The target is the nucleotidyltransferase domain protein from Campylobacter hominis.

Target sequence: MDNVILPKNTQKELIDIIVKFNPKEIWIFGSFAKGEAKFSSDIDLFIVQKKNCIISHKAVILLRKELNEFGKKYGLEIDVFYDTKKGIKNKILHNDEFYISVFSNAAKIYDTKSSSLSEILKQNSFFHKIWLKFYNFFKTLKEKICKT

Starting nanobody, numbered sequentially along the chain: DVQLVESGGGLVQPGGSLRLSCAASGRTSSIYAMGWFRQAPGKAREFVVAIDRDGNTKDAVSLEGRFTISRDNAKNTVYLQINSLRPEDTAVYYCASQTEPSLFPTKKPEFYQYWGQGTLVTVSS

All structures and effects described here come from computation, and none has been measured in the lab.

## Round 1: S102V

S102V, in the binder's CDR3, is predicted to boost binding and becomes the current lead. Serine and valine both lie against target F81, but valine offers a nonpolar surface that probably suits the aromatic ring better. Nearby, binder L103 trades side-chain contact with target Y82 for R64, and binder F111 reaches target D79.

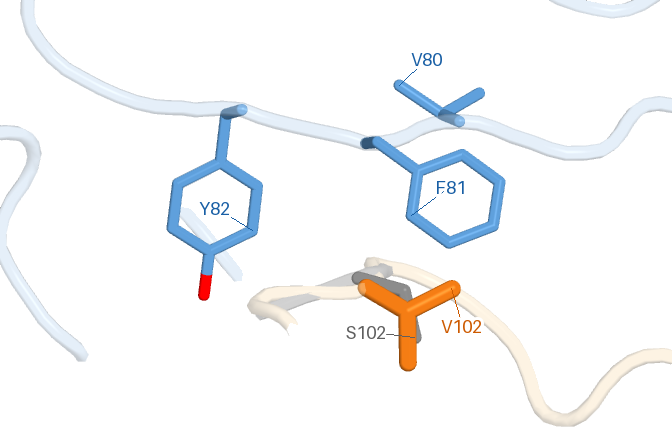
S102V beside target V80, F81 and Y82, with the old side chain in gray, the new one in orange and target residues in blue. The close-ups each come from a single predicted structure, whose polar contacts are dashed; the text counts only contacts that most of the models share.

## Round 2: D54N

With D54N in CDR2, the nanobody is expected to be a much weaker binder, so the current lead stands. The aspartate forms a salt bridge with target R64 and a hydrogen bond with target H57, while the variant cannot be placed reliably on the target. Asparagine has nearly the same shape but no charge, which suggests that the negative charge is what matters here.

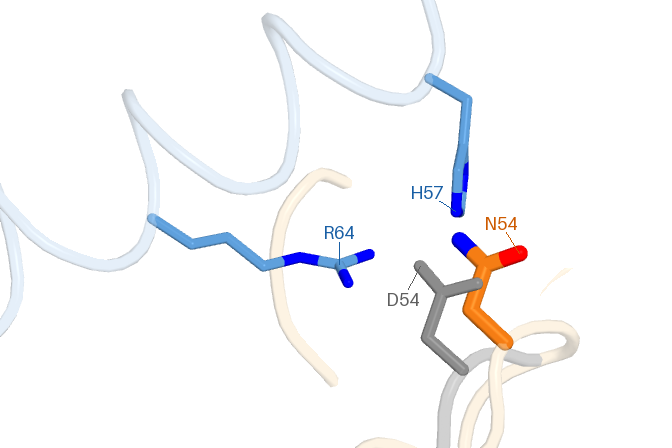
D54N with target H57 and R64.

## Round 3: P101I

The CDR3 mutation P101I is predicted to diminish binding and is dropped. Proline rests on target Y82, and the two residues share a backbone hydrogen bond. Isoleucine loses that bond and only grazes target V80, F81 and Y82, while the salt bridge from binder E100 to target K91 also disappears. Branching so close to the backbone may keep the loop from settling against the target strand.

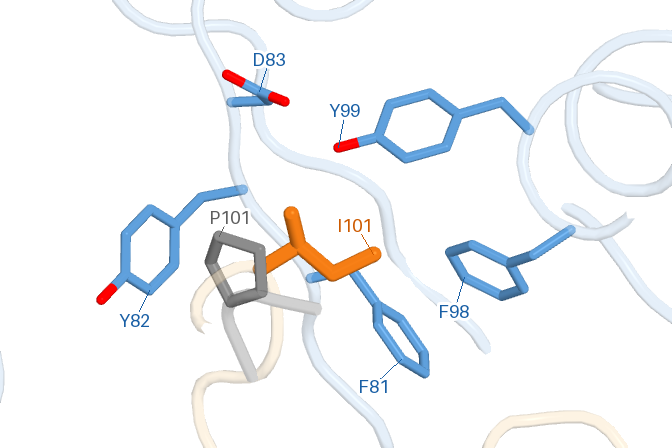
P101I with target F81, Y82, D83, F98 and Y99.

## Round 4: E100Q

E100Q, also in CDR3, is expected to give a stronger binder and is carried forward. The glutamate forms a salt bridge with target K91 and a hydrogen bond with target Y99, but it also lies near the like-charged target D96. Glutamine gives up both bonds, keeps contact with target F98 and Y99, and adds F81. Removing a charge from beside an acid and several aromatic rings seems to outweigh the lost bonds.

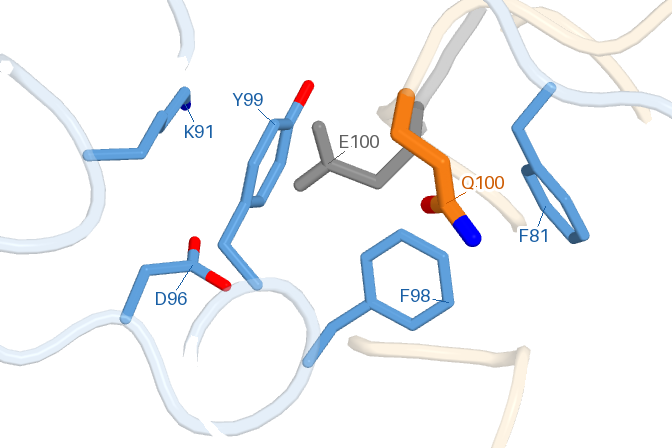
E100Q among target F81, K91, D96, F98 and Y99.

## Round 5: V102I, F104Y, T106V, F111M

Together, V102I, F104Y, T106V and F111M are predicted to diminish binding sharply, and none is kept. In the current lead, binder V102 touches target F81, F104 lies among target R64, L67, N68 and V80, T106 meets target D79, and F111 covers a patch including target F29, F81 and F98. The variant has no trustworthy binding mode. An added hydroxyl at 104 or the missing ring at 111 could contribute, but the mutations cannot be judged separately.

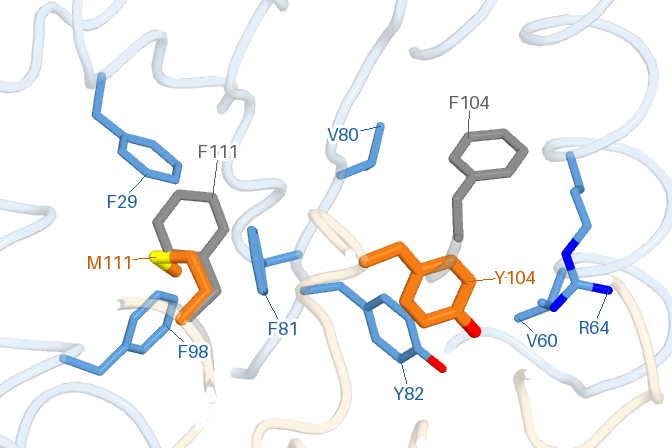
F104Y and F111M, overlaid on the earlier design's pose, with target F29, V60, R64, V80, F81, Y82 and F98.

## Round 6: P101M

A stronger binder is expected from P101M, which joins the current lead. Methionine preserves both the backbone hydrogen bond and the packing with target Y82, and extends to target D83. Unlike the isoleucine of round 3, it is unbranched, which may let it cover more surface without disturbing the backbone pairing.

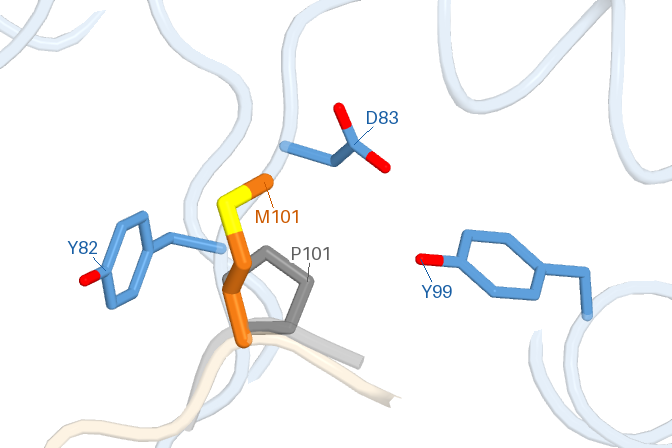
P101M with target Y82, D83 and Y99.

## Round 7: F111Y

F111Y leaves predicted binding essentially unchanged, so the current lead keeps F111. Either ring lies against target F29, F81 and F98. Tyrosine adds a hydrogen bond to target D44 and loses contact with D79. The new bond may do little more than repay the cost of taking these polar groups out of water.

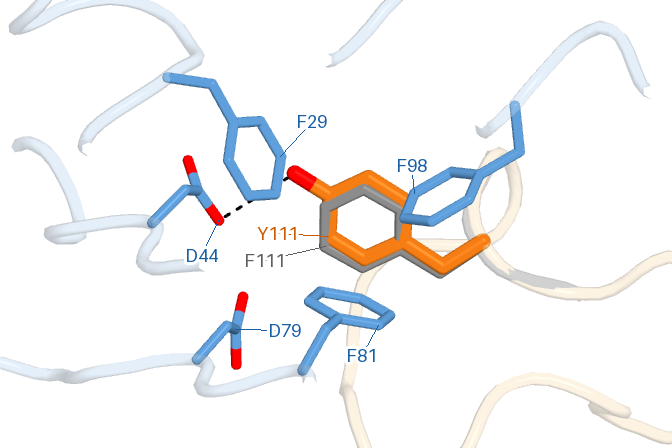
F111Y with target F29, D44, D79, F81 and F98.

## Round 8: N56R, Q100L, V102P, E110G

The variant carrying N56R, Q100L, V102P and E110G is expected to be a far weaker binder and is set aside. In CDR2, arginine replaces a glancing contact with target R64 by a closer one that brings positive charges together. Binder L100 keeps target F81 and F98 and adds Y99, P102 still meets F81, and G110 just brushes F98. Binder M101 loses target D83. Charge repulsion is a plausible cause, though proline and glycine could also alter how CDR3 folds.

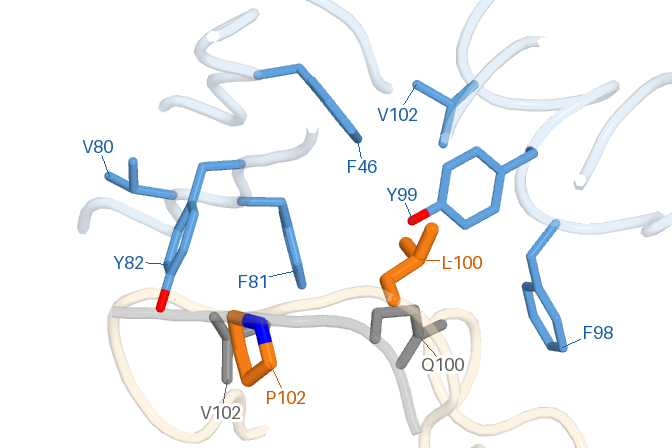
Q100L and V102P with the target's F46, V80, F81, Y82, F98, Y99 and V102.

## Round 9: Y32E, T99L, V102A, F111Y

Combining Y32E, T99L, V102A and F111Y is predicted to boost binding, and all four enter the current lead. In CDR1, Y32E removes a hydrogen bond to target Y82, while binder position 99 has no stable target contact before or after. Binder A102 still meets target F81, Y111 keeps the aromatic patch, and T106 now hydrogen-bonds to target D79. These contacts do not clearly explain the gain. F111Y alone was neutral, and the other mutations are not tested singly.

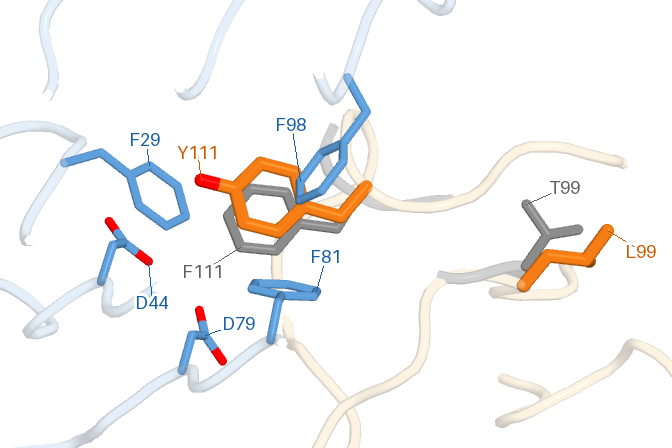
F111Y and T99L with target F29, D44, D79, F81 and F98.

## Round 10: F104V

F104V is expected to make the nanobody a weaker binder and is not adopted. Phenylalanine spans R64, L67 and N68 on a target helix and V80 on the neighboring strand, whereas valine reaches only R64. The smaller side chain apparently leaves the space between helix and strand unfilled.

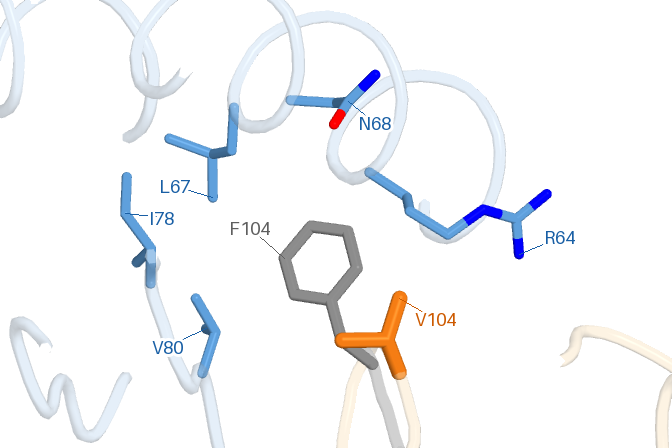
F104V with target R64, L67, N68, I78 and V80.

## Round 11: A102M

Predicted binding stays about level with A102M, so alanine remains. Both residues touch target F81, and the longer methionine finds no further partner. Given round 1, nonpolar character seems more useful here than length.

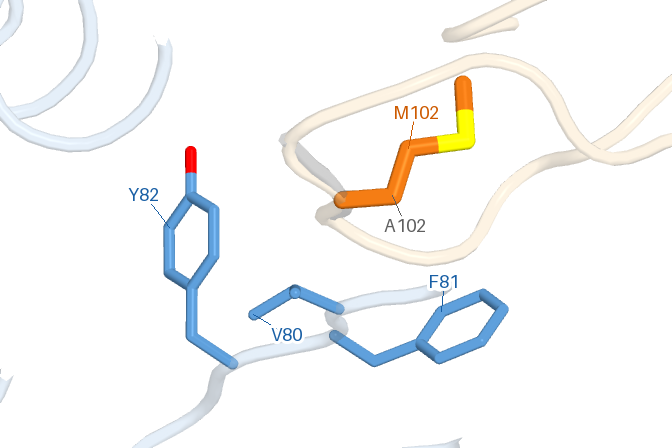
A102M beside target V80, F81 and Y82.

## Round 12: D52T, A102N, F104I, K108Y

D52T, A102N, F104I and K108Y jointly are predicted to diminish binding greatly, leaving the current lead in place. No dependable complex emerges. The mutations remove the charges that pair binder D52 with target R64 and binder K108 with target D42, D44 and D79. They also put a polar amide by target F81 and take away the ring at binder position 104. Any of these could hurt, and their shares are unknown.

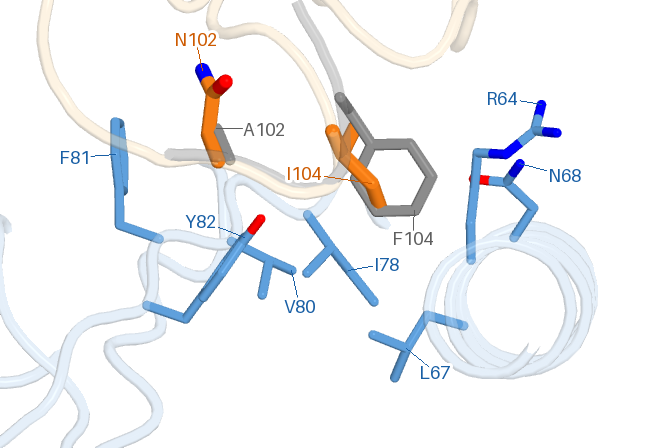
F104I and A102N with target R64, L67, N68, I78, V80, F81 and Y82.

## Round 13: Y111S

A weaker binder is expected from Y111S, and tyrosine stays. Serine still touches target F81 and F98 but no longer reaches F29. Small gains elsewhere, including a salt bridge from binder K107 to target D42, do not compensate. Since phenylalanine and tyrosine perform alike, the ring is probably the useful feature.

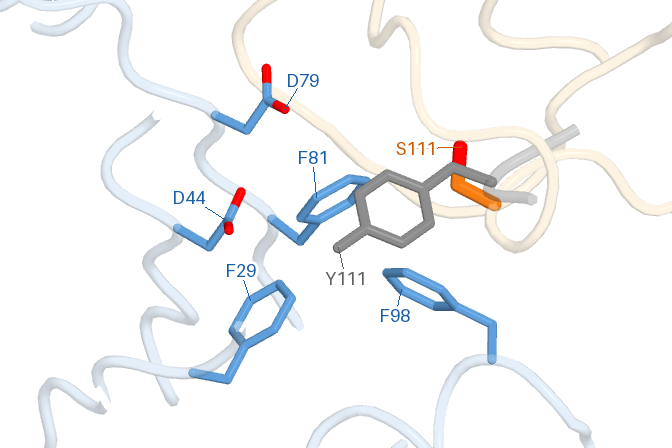
Y111S with target F29, D44, D79, F81 and F98.

## Round 14: E32Y, Q100E, M101P, Y111F

Restoring starting residues through E32Y, Q100E, M101P and Y111F is predicted to diminish binding substantially, so the current lead is retained. Binder E100 regains its bonds to target K91 and Y99 but again sits near D96. Binder P101 loses target D83 and the backbone bond to Y82, which binder Y32 only skims. The ring at 111 keeps its partners. The result agrees with rounds 4 and 6, although it isolates no single mutation.

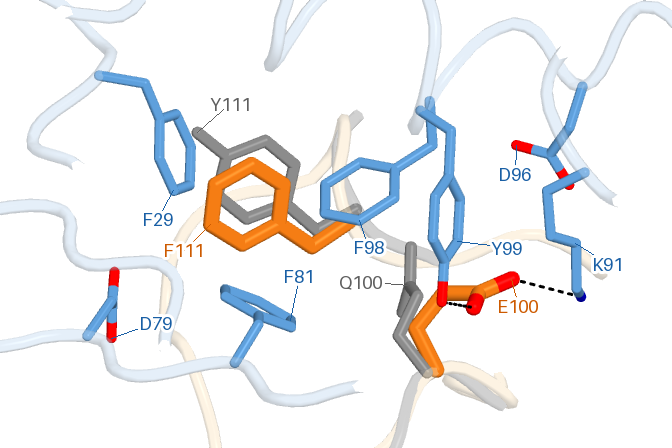
Y111F and Q100E with target F29, D79, F81, K91, D96, F98 and Y99.

## Round 15: A102V, F104M, T106D, Y111L

With A102V, F104M, T106D and Y111L, the nanobody is expected to be a far weaker binder, and the set is discarded. Its position on the target is too uncertain to assign contacts. It lacks the rings that cover the target's L67 and F29 patches, and an acid replaces the threonine that hydrogen-bonds to target D79. Lost packing and charge repulsion are both plausible, whereas valine at 102 was tolerated earlier.

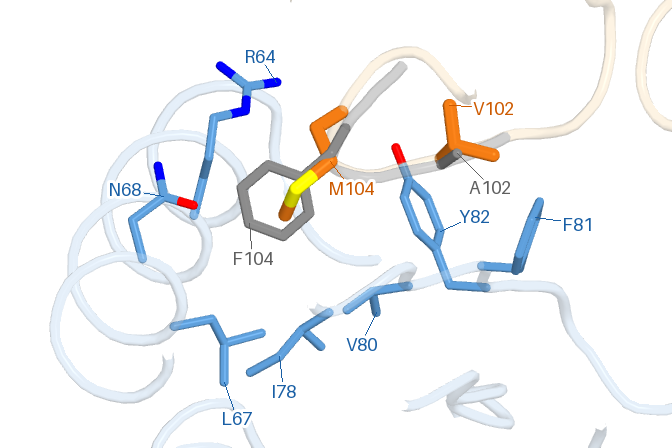
F104M and A102V with target R64, L67, N68, I78, V80, F81 and Y82.

## The resulting design

The best design is the lead from round 9, which differs from the start by Y32E, T99L, E100Q, P101M, S102A and F111Y. It is expected to be a much stronger binder than the starting nanobody, and its interface is modelled with confidence.

Final sequence: DVQLVESGGGLVQPGGSLRLSCAASGRTSSIEAMGWFRQAPGKAREFVVAIDRDGNTKDAVSLEGRFTISRDNAKNTVYLQINSLRPEDTAVYYCASQLQMALFPTKKPEYYQYWGQGTLVTVSS

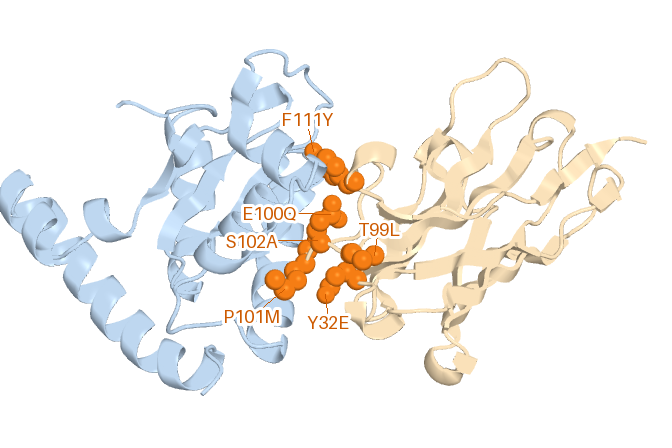
The whole final complex, with the target in pale blue, the binder in pale orange and side chains that differ from the start as orange spheres.

## What the predictions favor

The predictions favor a CDR3 that pairs with the target strand, through backbone hydrogen bonds from binder M101 to target Y82 and from binder L103 to target V80. L103, never varied, also packs against target V60 and L63. Around this core, the binder does best with neutral glutamine at 100, unbranched methionine at 101 and a nonpolar residue at 102. Large rings are preferred on either side: phenylalanine at 104 between the target's helix and strand, and phenylalanine or tyrosine at 111 against target F29, F81 and F98.

Complementary charges surround these contacts. Binder D52 and D54 pair with target R64, while binder K58, K107 and K108 meet the acidic target residues D42, D44, E77 and D79. Only D54 is tested alone, and it appears to need its charge.

The predictions argue against neutralizing binder D54, shrinking the rings at 104 or 111, and placing isoleucine at 101 or glutamate at 100. Arginine at 56 and aspartate at 106 also look risky because they would face like charges, though that evidence comes only from combined mutations.